Reading a Thioredoxin-Domain Surface, One Edit at a Time

Let's start with a tyrosine. It stands in a loop of our target, the thioredoxin domain-containing protein from a Flavobacteriales bacterium, and both helices of a small binder lean on it. All the structures here are computed, not measured, and so is every verdict on binding, which rests on how a structure prediction model rates the interface.

Target sequence: MKHLFHLSALTLSLLFTACSSNAQQPSKSAPSPAATRIDVIQFHSEHRCETCLNIEAMTKEVLNTGFAVQMKDGTFTFRLVNVEEEANEKVAEEFGAYGTALFLHVHKNGKDEKIDLTEWAFMHASDAAAFKAELTQKLRAKL
Starting binder, 69 residues: GLEEFLRQMAEFVEMMGYVYESRMEKVEGDPEAEREVREKFLREFREQFRSAFKVARRRLRRELRREAQ

This is the structural model for those sequences.
């Protein structure tokens, strides 16, 4: 078993299984020097209200249906962060999040930008069509 | 520190005030809907504020401990 892990890197079995490796093709391509990455981050408290759950559901729907390609290739990610967990204190403090919040963390052209969508999200949380359409526009604008 | 915490809590309360006005506007003229929106908003606000205060107090206590070293 343990030595099989080492061999599987060589082998092949299977090869490939895994993913990966075989094809290590990522390393053959030159990286894009201006690759954009956007982390969509929802902060929440331990107890989750209806507004918080609605924001999560609508945000995931937009990402998974309108941006499935970007979700698959890592251009967009989604994180759910409980601000009351001690392990999350550093990231929650970095964003100034004390409870329910929604951010875009945009990494583009060697810079990063934190965009606070919290007020907008609360204002639109009860209007799913408007929330989804506007979030789609906001995400496209940052690509 | 305490000044930044107080500013952030004030900004949170102001934002929630705008949210309240917007939600009440959607049900204006329907007294039963107005009551339901108000009661739900006050419950959510209380929960959100209590949680935010707990988190911020924990951060303030940690900051004060670091300053004492």

That tyrosine is Y98. Beside it lie a greasy patch, F122 and M123, and an acidic stretch, E84, E89 and E93; C49, T51 and T100 line the middle. On the binder, helix 1 covers F122 and M123, while helix 2 runs from C49 past Y98 to the acids. Each trial edits the binder's best design so far, which I call the template. Edited residues are always the binder's.

Trial 1. The edits are E44->R and A56->V, both in helix 2. E44 packs against the target's C49 and hydrogen-bonds to T51; A56 rests on Y98. The pair is strongly disfavored by the calculation, and the template stays. The model finds no reliable placement for either new side chain, so the contacts can't explain the drop or divide the blame.

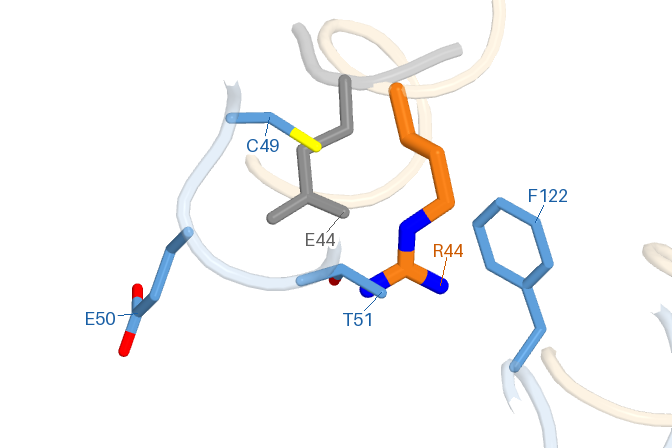
Close-up of E44->R laid onto the earlier design's pose, with the old side chain gray, the new one orange, and target residues C49, E50, T51 and F122 blue. Each close-up shows one of several predicted models, with close polar atoms joined by dashes; the text counts only contacts that most of the models share.

Trial 2. Here we have E44->M and K54->E. E44 has the contacts just described, and K54 forms a salt bridge with the target's E84. The double edit is predicted to weaken binding greatly, so the template is unchanged. M44 packs on C49, T51 and F122, but E54 hardly meets E84, and the pose shifts. Binder residues R23 and Q48 lose their hydrogen bonds to T51 and T100. An acid facing E84 probably repels it, though M44 may share the blame.

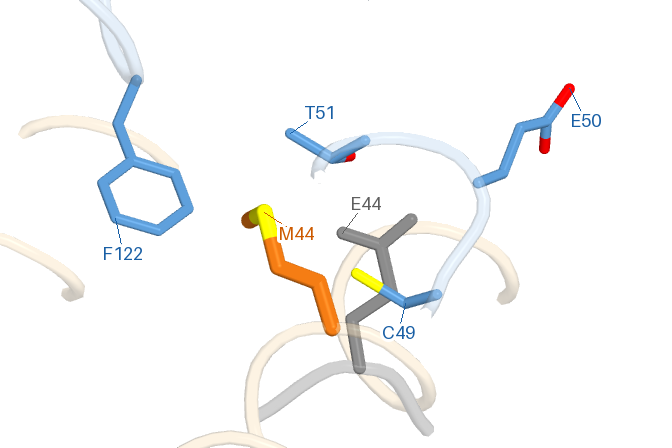
Close-up of E44->M, with target residues C49, E50, T51 and F122.

Trial 3. Now a single edit in helix 2, Q48->V. Q48 packs on the target's C49 and hydrogen-bonds to T100. By the score the variant is inferior, and the template holds. V48 still packs on C49, but valine's side chain can't hydrogen-bond, which likely costs the link to T100. Elsewhere, Q8 loses its hydrogen bond to Y98 and R62 its salt bridge with E93.

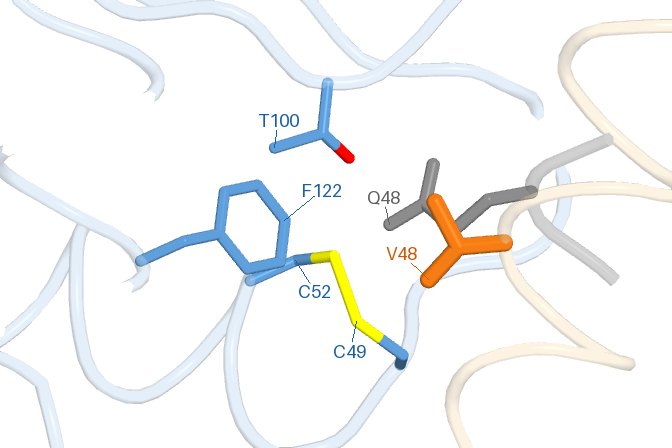
Close-up of Q48->V, with target residues C49, C52, T100 and F122.

Trial 4. The edits are E47->M and R62->K. E47 packs on and hydrogen-bonds to the target's H47; R62 packs on E89 and makes salt bridges with E89 and E93. The calculation calls it level, and the template is kept. M47 packs on H47 and C49, while K62 keeps E89 but not E93. Lysine keeps the positive charge, which may be why so little changes.

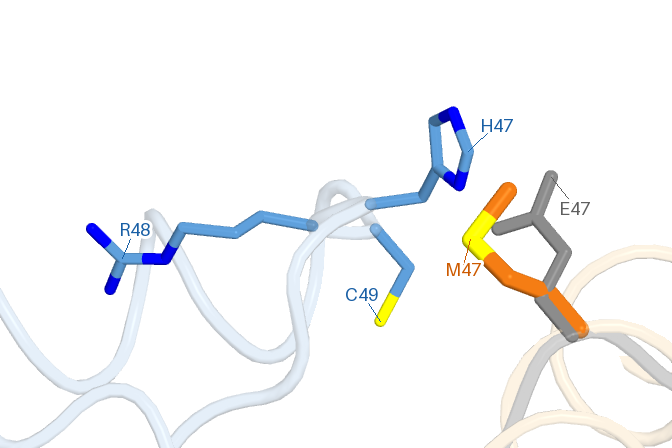
Close-up of E47->M, the old binder laid onto the new pose, with target residues H47, R48 and C49.

Trial 5. One edit, V55->Q, at a helix 2 residue that packs on the target's V83 and Y98. It is expected to be a much weaker binder, and we stay with the template. Q55 touches the same two residues, and the only listed loss is R59's packing on A92. Perhaps a polar amide suits this greasy spot poorly, but the contacts hardly account for so large a fall.

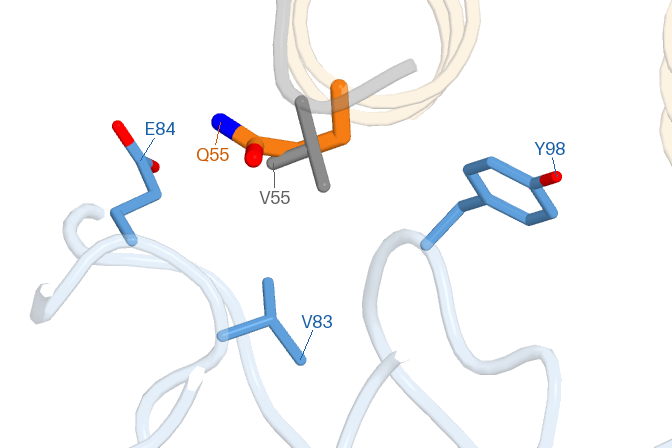
Close-up of V55->Q, with target residues V83, E84 and Y98.

Trial 6. Over to helix 1 for M15->T. M15 packs on the target's E119 and F122. The edit is disfavored by the calculation; the template remains. T15 keeps E119 and loses F122, probably because threonine is the smaller side chain. The binder's E47 also lets go of H47.

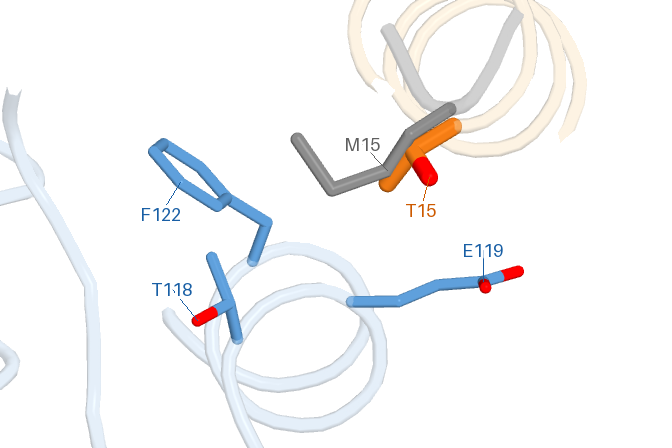
Close-up of M15->T, with target residues T118, E119 and F122.

Trial 7. The edits are E44->L and R59->E. E44 packs on C49 and bonds to T51, as before. R59 packs on the target's A92, E93 and Y98 and hydrogen-bonds to the backbone of A97. Together they are predicted to weaken binding severely, and the template stands. Neither new side chain has a reliable placement. A glutamate near E93 should be unwelcome, but that is only an inference, and the edits can't be separated.

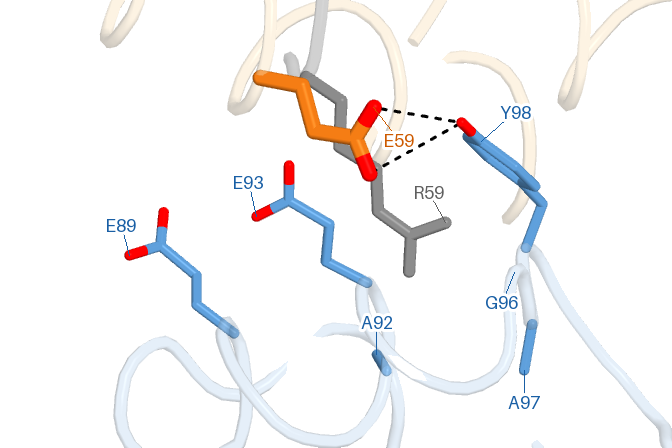
Close-up of R59->E, with target residues E89, A92, E93, G96, A97 and Y98.

Trial 8. V55->Q returns, joined by A52->L. A52 packs on the target's Y98, V55 on V83 and Y98. The pair is far inferior by the score, so the template carries on. L52 still packs on Y98, and Q55 reaches V83, E84 and Y98, but the pose shifts and Q8 loses its hydrogen bond to Y98. V55->Q fared just as badly alone, so the larger leucine offers no visible rescue.

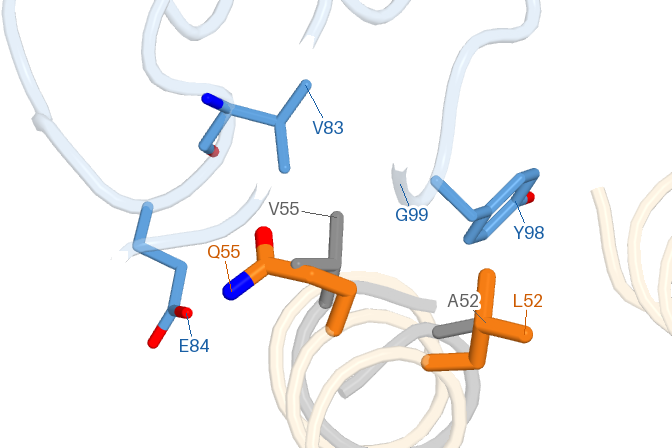
Close-up of V55->Q and A52->L, with target residues V83, E84, Y98 and G99.

Trial 9. The edits are V19->R in helix 1 and Q48->L in helix 2. V19 packs on the target's F122 and M123; Q48 packs on C49 and bonds to T100. This is expected to be a weaker binder, and the template is retained. R19 turns to T51, L48 has no steady contact, and the pose shifts, with M16 leaving F122. A charged arginine likely suits the greasy patch poorly, though L48 may contribute.

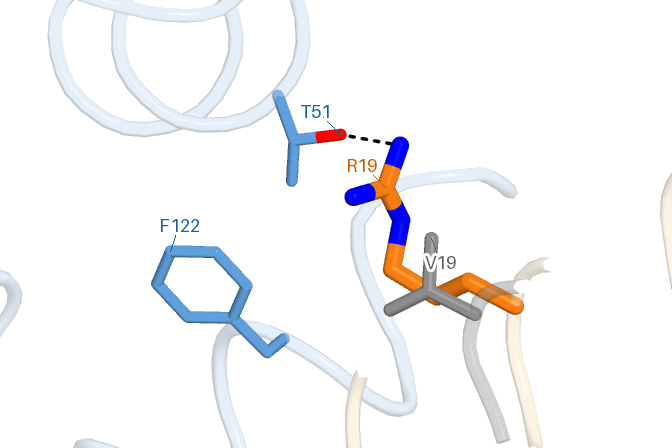
Close-up of V19->R, the old binder laid onto the new pose, with target residues T51 and F122.

Trial 10. Position 44 gets an edit to itself, E44->V. The glutamate packs on the target's C49 and hydrogen-bonds to T51. Valine is disfavored by the calculation, and the template keeps its place. V44 packs on F122 instead, and the pose shifts. R23 loses T51, and K40 loses its salt bridge with E50. Valine's inability to hydrogen-bond to T51 is a plausible cause.

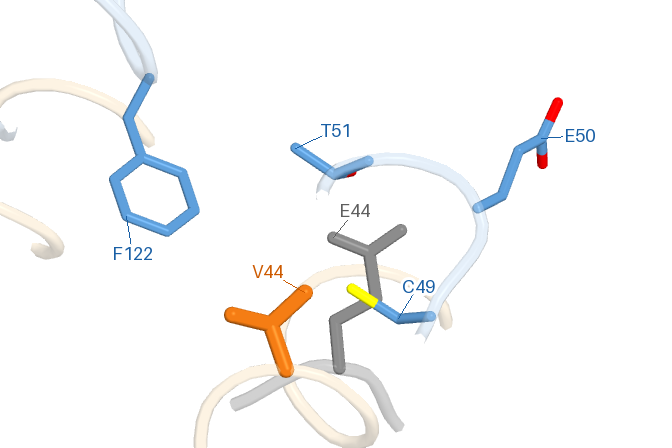
Close-up of E44->V, with target residues C49, E50, T51 and F122.

Trial 11. Two arginines change: R59->K and R62->V. R59 packs on the target's A92, E93 and Y98 and bonds to the A97 backbone; R62 pairs with E89 and E93. The result is predicted to weaken binding, leaving the template as it was. K59 keeps only E93, and V62 scarcely grazes E89. Valine has no charge to offer those acids, a likely part of the loss, but K59 is a suspect too.

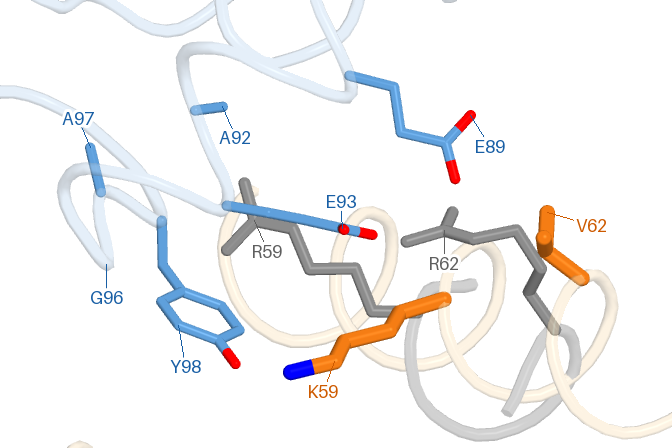
Close-up of R59->K and R62->V, with target residues E89, A92, E93, G96, A97 and Y98.

Trial 12. The edit is R58->E. R58 hydrogen-bonds to the backbone of the target's V83 and E84. The score barely separates the two designs, and the template stays put. E58 has no steady contact, the pose shifts, and Q8 and E44 lose hydrogen bonds to Y98 and T51. Why this costs so little, the contacts don't say.

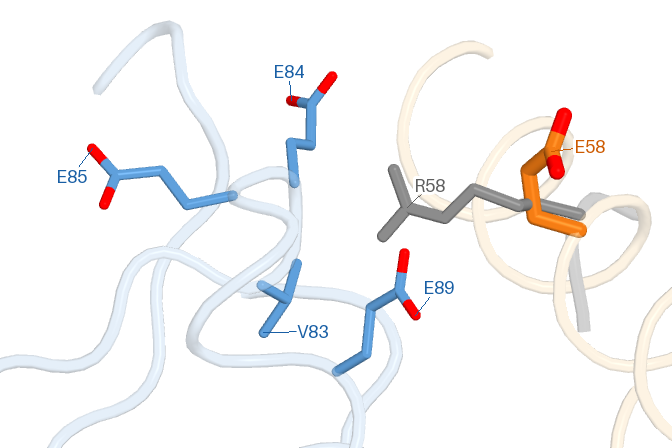
Close-up of R58->E, with target residues V83, E84, E85 and E89.

Trial 13. In helix 1, K26->T. K26 hydrogen-bonds to the target's S126. The calculation sees no real difference, and the template is kept. T26 makes no steady contact, perhaps because it is shorter, so that one hydrogen bond seems to carry little weight.

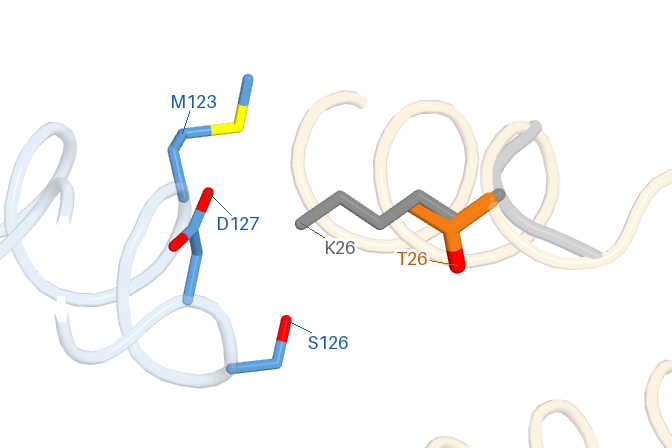
Close-up of K26->T, with target residues M123, S126 and D127.

Trial 14. The edits are Y18->R and Q48->E. Y18 only grazes the target's E119 and M123; Q48 packs on C49 and bonds to T100. The pair is favored by the calculation and becomes the new template. R18 packs on E119 and forms a salt bridge with it, a natural match of opposite charges. E48 keeps C49 and hydrogen-bonds to T100, side chain and backbone. R23 and K26 gain hydrogen bonds to the backbone of F122 and M123. Which edit matters more is unresolved.

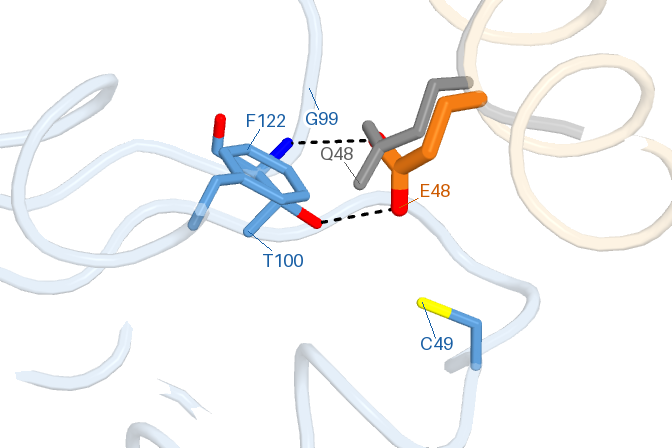
Close-up of Q48->E, the old binder laid onto the new pose, with target residues C49, G99, T100 and F122.

Trial 15. On this template come E44->D and R59->E. E44 packs on the target's C49 and bonds to T51, with its charge close to E50's; R59 has its usual contacts with A92, E93, Y98 and A97. The double edit is inferior by the score, and the template survives. D44 keeps C49 and T51. E59 is left with its negative charge near E93, so repulsion is a fair guess, though the edits weren't tested apart.

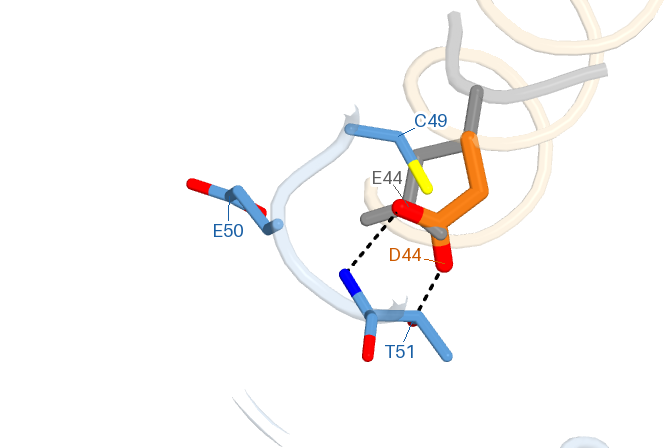
Close-up of E44->D, with target residues C49, E50 and T51.

Trial 16. A single edit, A56->L. In the template, A56 hardly reaches the target's Y98. The leucine is predicted to strengthen binding, and this design is the new template. L56 packs on Y98, probably because it offers more greasy surface to the ring. Q8's backbone now hydrogen-bonds to Y98, and E44 moves its packing from C49 to F122.

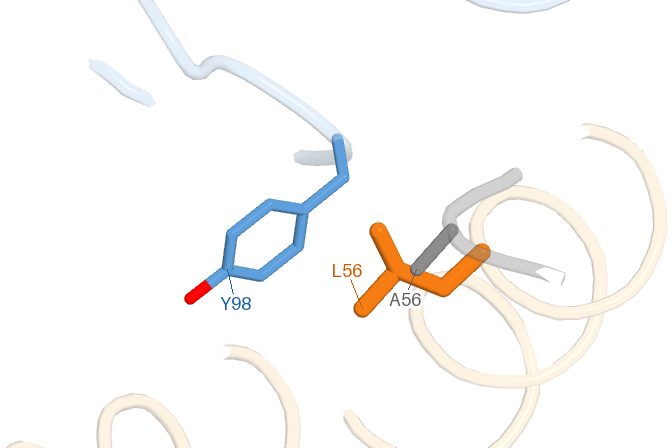
Close-up of A56->L, with target residue Y98.

Trial 17. The edits are V19->I and S51->K. V19 packs on the target's F122 and M123; S51 hydrogen-bonds to S45. This is expected to be a weaker binder, and the template stays. I19 keeps both contacts, and K51 packs on S45 and bonds to the backbone of H47. Yet M15 and M16 lose F122, and E47 loses H47. Added bulk may disturb the fit, but from which edit isn't clear.

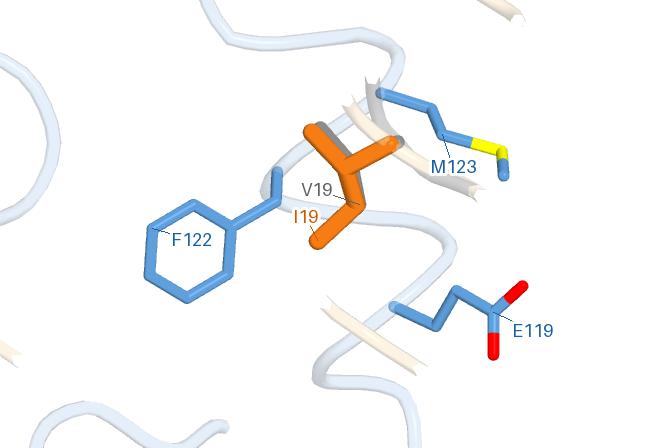
Close-up of V19->I, with target residues E119, F122 and M123.

Trial 18. The edits are Q8->F and S51->N. Q8 packs on the target's Y98 and its backbone bonds there; S51 bonds to S45. The calculation disfavors the pair, so the template is unchanged. F8 still packs on Y98, but the backbone bond goes, and F12 leaves Y98. N51 packs on S45 without the hydrogen bond. The bulky F8 may crowd F12, though N51 could matter as well.

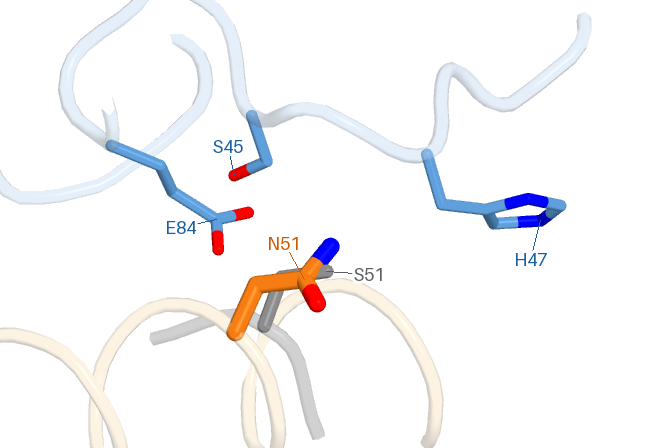
Close-up of S51->N, with target residues S45, H47 and E84.

That was the last trial. The overall best is the design from trial 16, which carries Y18->R, Q48->E and A56->L and is predicted to bind far better than the start.

Final binder: GLEEFLRQMAEFVEMMGRVYESRMEKVEGDPEAEREVREKFLREFREEFRSAFKVLRRRLRRELRREAQ

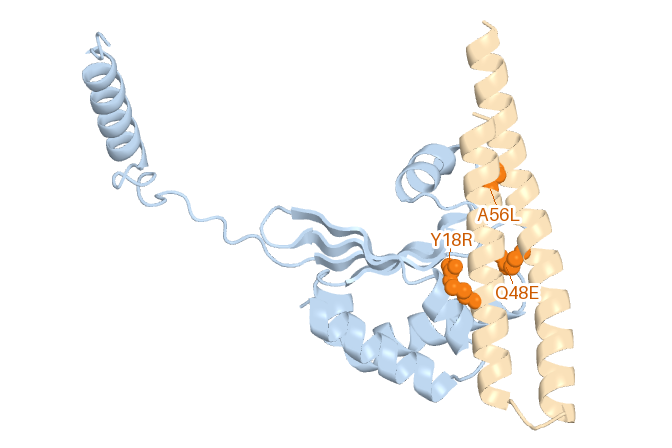
The whole final complex, target pale blue and binder pale orange, with the side chains that differ from the start as orange spheres.

So what does this target want from a binder? The predictions favor greasy side chains around Y98: valine at 55, where glutamine does badly even alone, and leucine at 56. On F122, they favor methionine over threonine at 15. Valine at 19 looks worth keeping, though both of its replacements came with a partner edit.

In the middle, position 44 wants its glutamate: valine loses on its own, and every other replacement lost in company. Position 48 needs a side chain that can hydrogen-bond to T100. Valine fails there alone, while glutamate succeeds alongside R18.

Toward the target's acids, positive charge is the safer choice: arginine at 18 facing E119, lysine at 54 facing E84, and arginine at 59 and 62 near E89 and E93. Lysine at 62 looks tolerable, but the evidence at all four positions comes from paired edits. Positions 26 and 58 appear forgiving, at least on the starting design. What to avoid, on these predictions, is an acid facing E84 or E93, a polar side chain at 55, and a greasy one at 44 or 48. Whether any of these designs truly binds remains unknown.